Designing a Minibinder Against a PemK-like Toxin

A protein surface that mixes arginines with hydrophobic side chains poses a double problem: a binder must cover the greasy parts without stranding charges away from water. Such a site, formed from strands, loops and a C-terminal helix, was the subject here, on a PemK-like, MazF-like toxin of a type II toxin-antitoxin system from Paracoccaceae.

Target sequence: MRDAAAVPAGTQVPAVGSVHGFRFSFGEQNIRYPHPGIVVMSRVGQKDGKTRCGVIALAITHSTQKTNWDNKDVLRIPVQELERMGLDTAEQWVCLFEQAVAYFPEDTKWIASAGSAHLGQASESFTSLVLEAWNDFRRSR

The 64-residue starting binder: MSLFELFMRLLEQGDPSDEILSEEDFDFLMDVFSKFGHFGDGAFSDPDYTLDYWKRHFLRLFFQ

Computed backbone of the complex, before any changes:
Amino acid sequence: MRDAAAVPAGTQVPAVGSVHGFRFSFGEQNIRYPHPGIVVMSRVGQKDGKTRCGVIALAITHSTQKTNWDNKDVLRIPVQELERMGLDTAEQWVCLFEQAVAYFPEDTKWIASAGSAHLGQASESFTSLVLEAWNDFRRSR
Amino acid sequence: MSLFELFMRLLEQGDPSDEILSEEDFDFLMDVFSKFGHFGDGAFSDPDYTLDYWKRHFLRLFFQ
């Protein structure tokens, strides 16, 4: 888990691998409901006269109706990681093709089933697998 | 090595907790992030981002 060493009051930097709610577009449709997303990158900068944090998060979904899973477009979440990530016990995947770019924490969204905008944290080893898979996906495109 | 791969390697080498980006650089980075999500390295192929624009912002962020 990575945190800023000296975070100014009111500025938060999420750890890579942390799980929060975000709004995702899911391709051609605007999905109005927030979904869990796992943070894969963050940077801190000045915006509108204040220090803000921007993140990239990848969508997490139960759905199988979009793409052929055999094409390596998703990464299955191991069962032992689901609880750590604050997700339910159903089979779920990280979508390597679907990201949110957002200001943290201002653009995070409450997930009704969790009663929170912050859901949990993936282990260091699974976070590394997500980062490797994401980089491999981007390089193949 | 593609420009996308170089950009990603440079981001991985940086420590974002030690550097607060200017508004111009932060806006650039956020825009690049959003373009990666839909079309691979599409930000680097977008006609609104000339080669000079990429060189100026990309190099300033990572090769000061």

All structures and changes in binding were computed, and none was confirmed by measurement. Each variant was compared with the current lead, initially the starting binder, which could not be placed reliably on the target. Mutations always refer to the binder.

Following Ser17→Ala + Phe26→Ile, the binder was predicted to bind more weakly. A loop lost a hydroxyl and the second helix an aromatic ring, but with neither design reliably placed, contacts could not explain the decline.

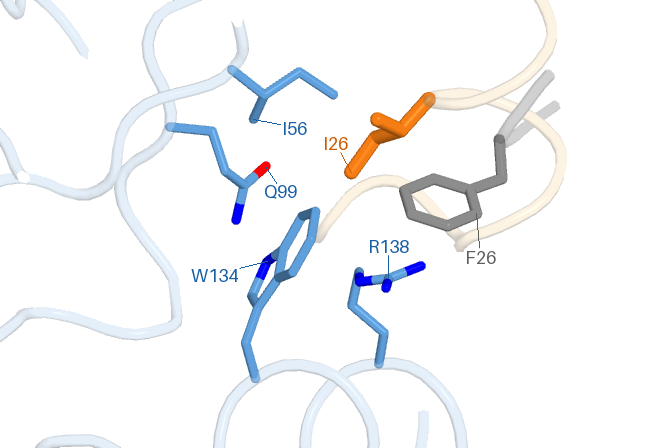
Phe26→Ile near target Ile56, Gln99, Trp134 and Arg138, with the old binder laid onto the new pose (old side chain gray, new orange, target residues blue). Each close-up shows one of several predicted models, with close polar atoms joined by dashes; the text counts only contacts that most of the models share.

Under Phe4→Tyr + Pro16→Lys + Met30→Ile + Val32→Leu, predicted affinity held about steady. Three conservative helix changes and a new loop charge left the binding mode unresolved.

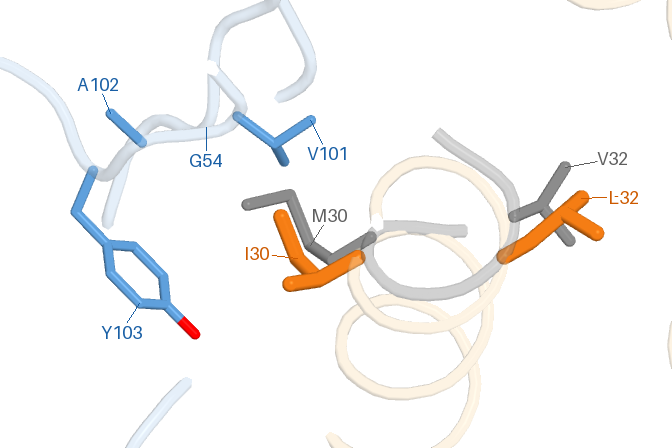
Met30→Ile and Val32→Leu with target Gly54, Val101, Ala102 and Tyr103.

Binding under Gly14→Pro + Phe44→His was predicted to be roughly preserved. Proline restricts a loop and histidine made the third helix more polar, but no dependable interface emerged.

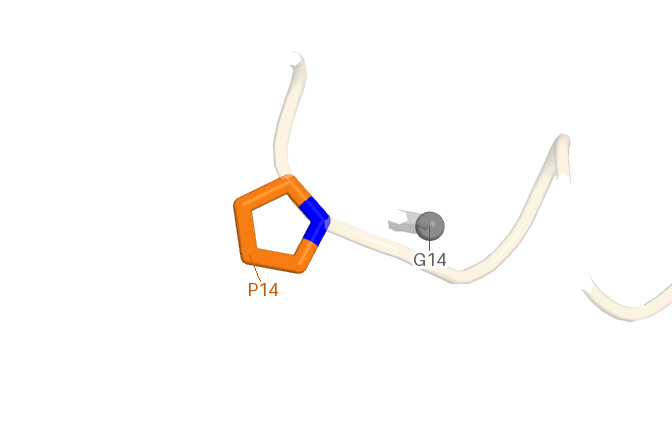
Gly14→Pro, with the old binder laid onto the new pose and no target residue close enough to draw.

Following Glu5→Tyr + Asp15→Glu + Glu23→Asn + Asp41→Gln, modelled binding was weaker. Removing three acids may have reduced attraction to the arginine-rich site, though the placement was too uncertain to tell.

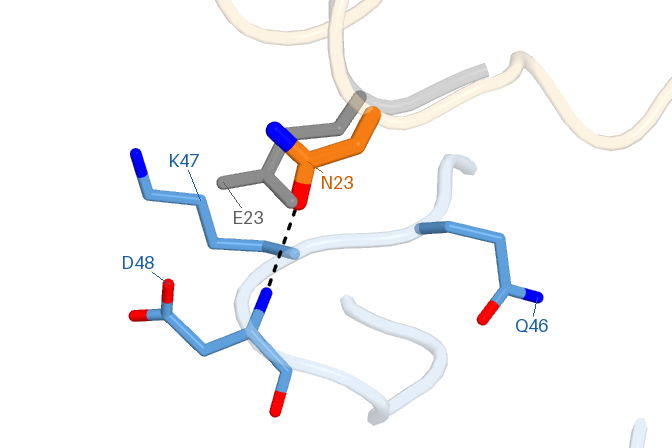
Glu23→Asn with target Gln46, Lys47 and Asp48.

Under Glu5→Ile + Ser17→Asn + Leu29→Met + Gly37→Asn, computed affinity stayed about level. These changes to the first two helices and the loop between them again gave no trustworthy contacts.

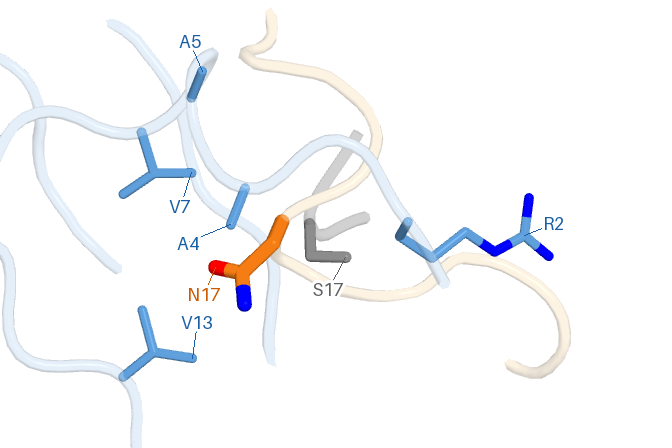
Ser17→Asn with target Arg2, Ala4, Ala5, Val7 and Val13.

Binding under Pro16→Leu + Glu23→Tyr + Met30→Ile + Phe36→Thr was predicted to be impaired. The second helix gained two β-branched residues, which helices tolerate poorly, but without a settled pose the cause remained open.

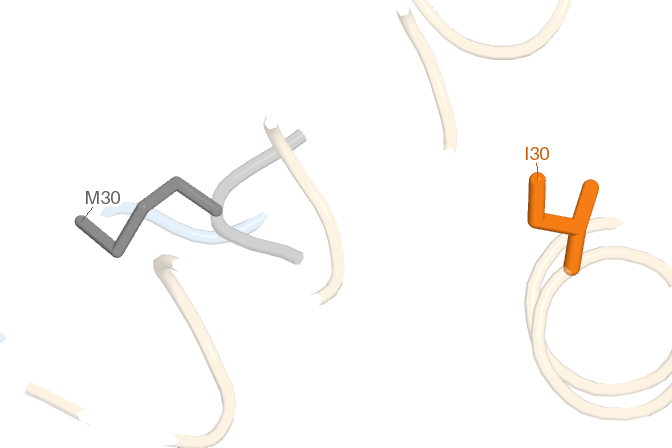
Met30→Ile, with the old binder laid onto the new pose and no target residue within drawing range.

Following Glu12→Trp + Asp41→Phe, the binder was expected to bind about as strongly as before. Trading two helix acids for aromatic rings did not define an interface, and the starting binder remained the current lead.

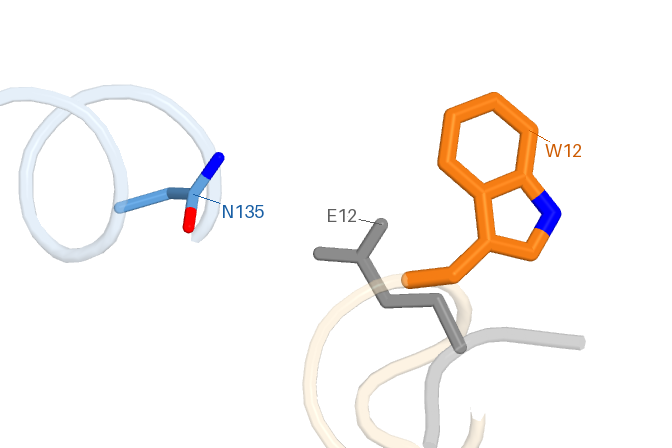
Glu12→Trp with target Asn135.

Under Met8→Glu + Gly37→Ala + Asp41→Lys + Leu51→Pro, predicted affinity rose sharply, and this variant became the current lead. The binder now took up a definite position. Glu8, in the first helix, formed salt bridges with target Arg138 and Arg139, an attraction methionine could not supply. Ala37 rested against target Gln99 and may have steadied the second helix. Lys41 only grazed target Arg138, Arg139 and Arg141, and loop residue Pro51 made no lasting contact. The salt bridges were an appealing explanation, but no mutation was tested alone.

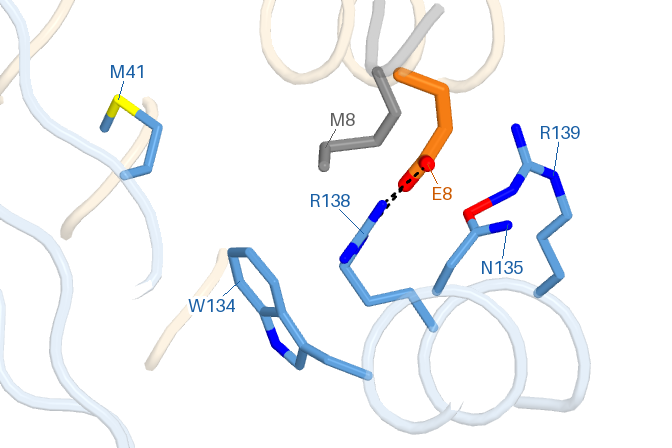
Met8→Glu with target Met41, Trp134, Asn135, Arg138 and Arg139.

Binding under Phe4→Leu + Asp18→Leu + Phe36→Arg + Gly40→Gln was predicted to be severely impaired. The pose became uncertain again. Phe4 and Gly40 had been marginal to the interface, whereas Asp18 had paired with target Arg2 and Phe36 had lain against target Arg138. Leucine cannot form a salt bridge, and Arg36 would put like charges together, so these were the likelier causes.

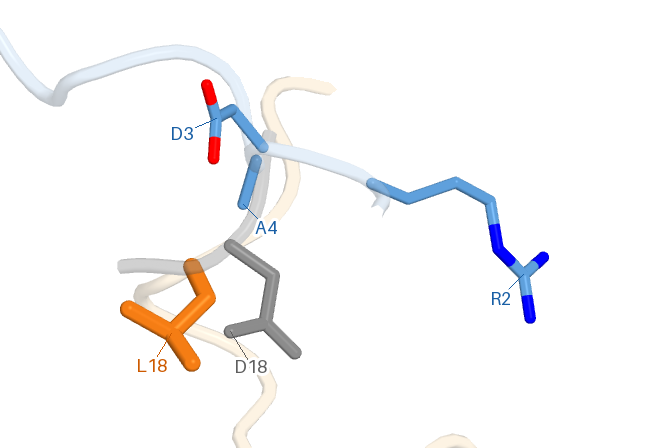
Asp18→Leu with target Arg2, Asp3 and Ala4.

Following Gly14→Pro + Pro16→Lys + Asp25→Glu + Ser34→Thr, modelled binding was much weaker. Pro16 had nestled against target Val13, Ser42 and Arg43, while Lys16 merely brushed the like-charged Arg43. Positions 25 and 34 made little or no contact either way. The binder shifted: Pro14 kept the backbone hydrogen bond to target Arg43 and gained contacts with Met41, Ser42 and Leu131. However, binder Glu12, Phe33 and Phe36 lost target Arg139, Met41 and Arg138, respectively. The gains around the loop apparently did not repay the losses along the helices.

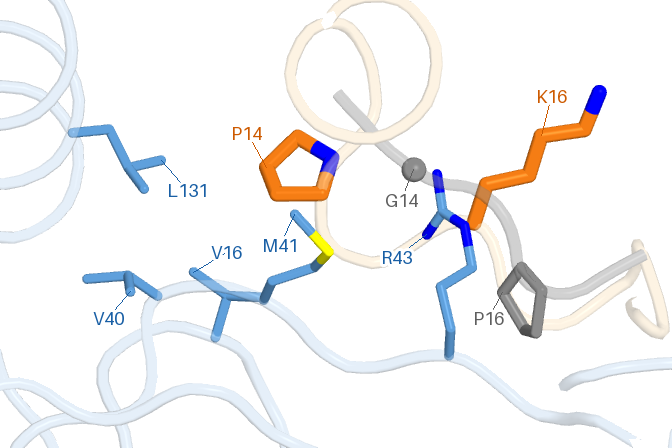
Gly14→Pro and Pro16→Lys with target Val16, Val40, Met41, Arg43 and Leu131, the old binder laid onto the new pose.

Under Phe4→Tyr + Ser17→Pro, computed affinity fell steeply. Position 4 lost its faint contact with target Arg138 and Arg139, and position 17 exchanged a glancing touch on target Val7 for one on Arg43. Such small differences did not explain the drop, although proline may have strained the loop.

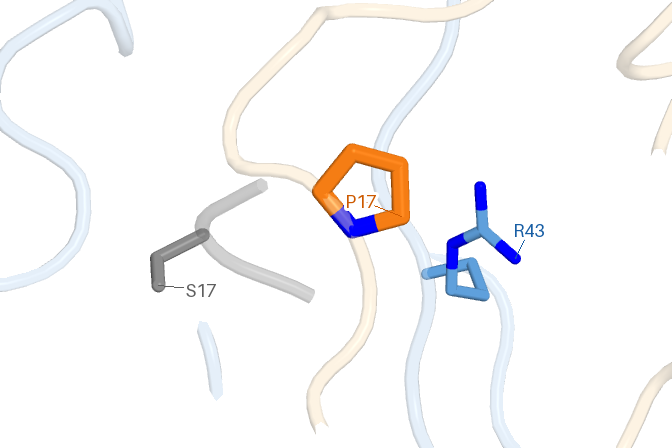
Ser17→Pro with target Arg43, the old binder laid onto the new pose.

Binding under Gly14→Lys + Glu23→Lys was predicted to be greatly impaired. Gly14 had hydrogen-bonded to target Arg43 through its backbone; Lys14 instead pressed a positive side chain against it, probably at a cost. Lys23 removed the like-charge encounter between Glu23 and target Asp48 but kept only a trace of the contact with Gln46. The binder moved, and its Phe26 lost target Cys53.

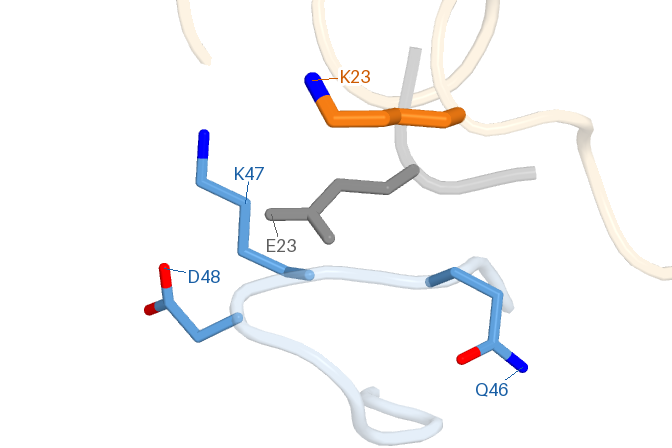
Glu23→Lys with target Gln46, Lys47 and Asp48.

Following Glu8→Tyr + Leu11→Lys + Asp18→Tyr + His38→Tyr, the binder was expected to bind far more weakly. It could no longer be placed with confidence. His38 had scarcely reached the target, but Glu8 and Asp18 had both formed salt bridges. Leu11 had sat against target Met41, Trp134 and Arg138, a largely hydrophobic patch with a positive edge that would presumably suit lysine poorly.

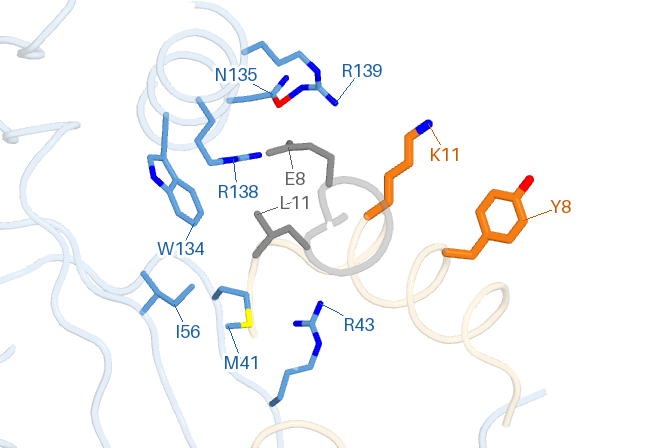
Leu11→Lys and Glu8→Tyr with target Met41, Arg43, Ile56, Trp134, Asn135, Arg138 and Arg139, the variant laid onto the earlier design's pose.

Under Ser17→Ala + Asp18→Ile + Ile20→Ala + Phe26→Met, predicted affinity dropped heavily. No reliable pose remained. Ser17 had been peripheral, but the Asp18 charge was gone again and two broadly packed side chains were altered. Ile20 had covered target Ala6, Val7, Val44 to Gln46 and Thr51. Phe26 had spread across target Val44, Gly45, Lys47, Arg52 to Gly54 and Tyr103. Glycines leave room for a flat ring against a strand's backbone, a space that flexible methionine probably filled less well.

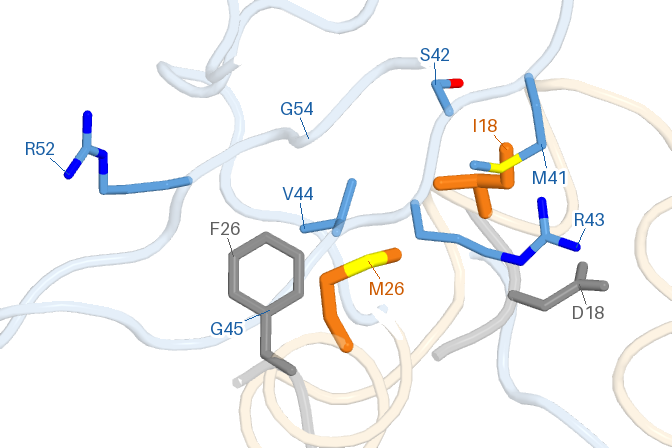
Phe26→Met and Asp18→Ile with target Met41 to Gly45, Arg52 and Gly54, the variant laid onto the earlier design's pose.

Binding under Gly14→Pro + Phe36→Tyr was predicted to be improved, and this variant became the current lead. Tyr36 kept the ring against target Arg138 and also reached Gln99, whose polar amide may suit a hydroxyl-bearing neighbor. Binder Ala37 lost its contact with that glutamine, while Lys41 gained a hydrogen bond to the backbone of target Arg139. Pro14 gave up the bond to target Arg43 and made no persistent contact. Having also appeared in a neutral and a much weaker variant, this proline could not be credited on its own.

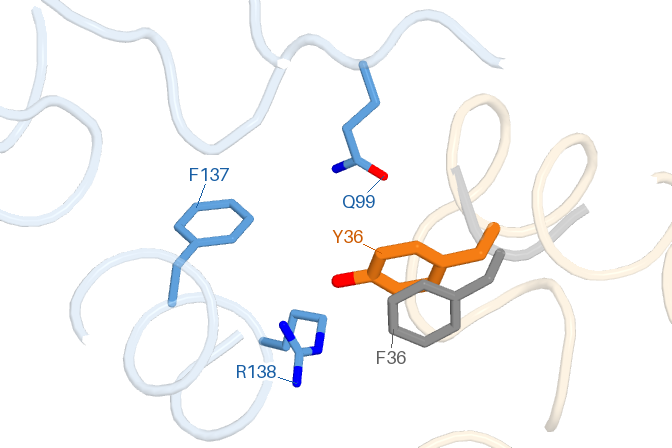
Phe36→Tyr with target Gln99, Phe137 and Arg138.

Following Glu8→Lys + Glu23→Leu + Phe26→Tyr + Met30→Gly, modelled binding was far weaker. The binding mode was lost. Lys8 reversed the charge that had paired with target Arg138, and Leu23 replaced an acid lying against target Gln46 and Lys47. Tyr26 added a hydroxyl to a closely surrounded ring. Gly30 removed the side chain covering target Gly54, Val101 and Tyr103, and probably loosened the second helix. Any of these could have contributed.

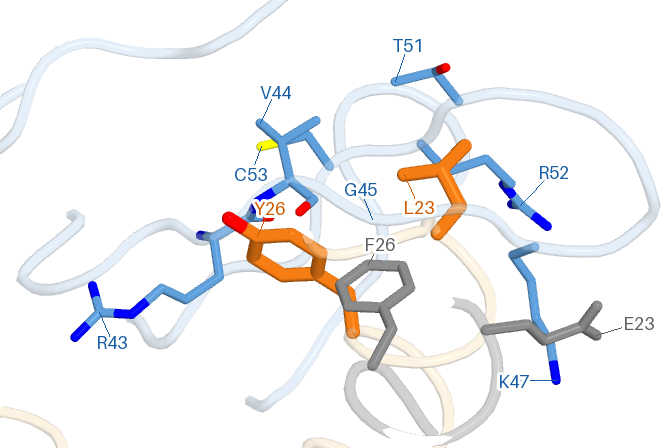
Phe26→Tyr and Glu23→Leu with target Arg43 to Gly45, Lys47 and Thr51 to Cys53, the variant laid onto the earlier design's pose.

The best design overall carried Met8→Glu + Gly14→Pro + Phe36→Tyr + Gly37→Ala + Asp41→Lys + Leu51→Pro. It had a confidently modelled interface and was predicted to bind far more strongly than the starting binder.

Final sequence: MSLFELFERLLEQPDPSDEILSEEDFDFLMDVFSKYAHFGKGAFSDPDYTPDYWKRHFLRLFFQ

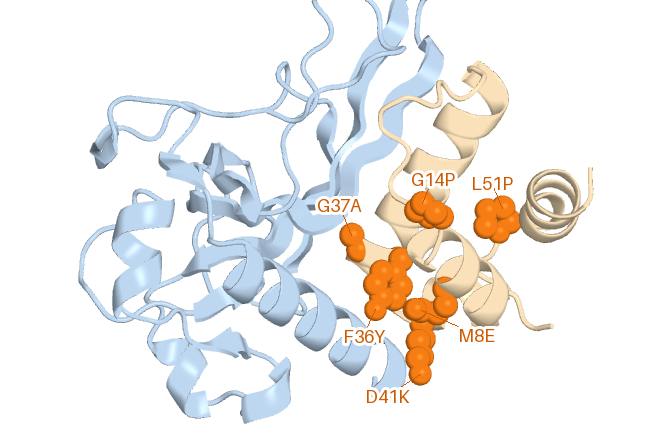
The final complex, with the target pale blue, the binder pale orange and side chains that differ from the start as orange spheres.

Since mutations always came in groups, the lessons about single positions were inferences. The predictions favored acids facing the target's basic residues: in the final design, binder Glu8 met Arg138, Glu12 met Arg139, Asp15 met Arg2 and Asp27 met Lys47. They also favored hydrophobic cover, with binder Leu11 on the target's Trp134, Phe26 over its strands around Gly45 and Gly54, and Met30 and Phe33 around its Val101. An aromatic ring at binder position 36 suited target Arg138 and Gln99. In the loop, binder Pro16 lay against target Arg43, Ile20 against Gly45 and Thr51, and the backbone of Leu21 hydrogen-bonded to that of Val44 and Gln46.

The predictions disfavored variants that placed positive charge at binder positions 8, 11, 14, 16 or 36, all beside target arginines, along with those that removed Asp18, replaced Phe26, or trimmed away Ile20 or Met30.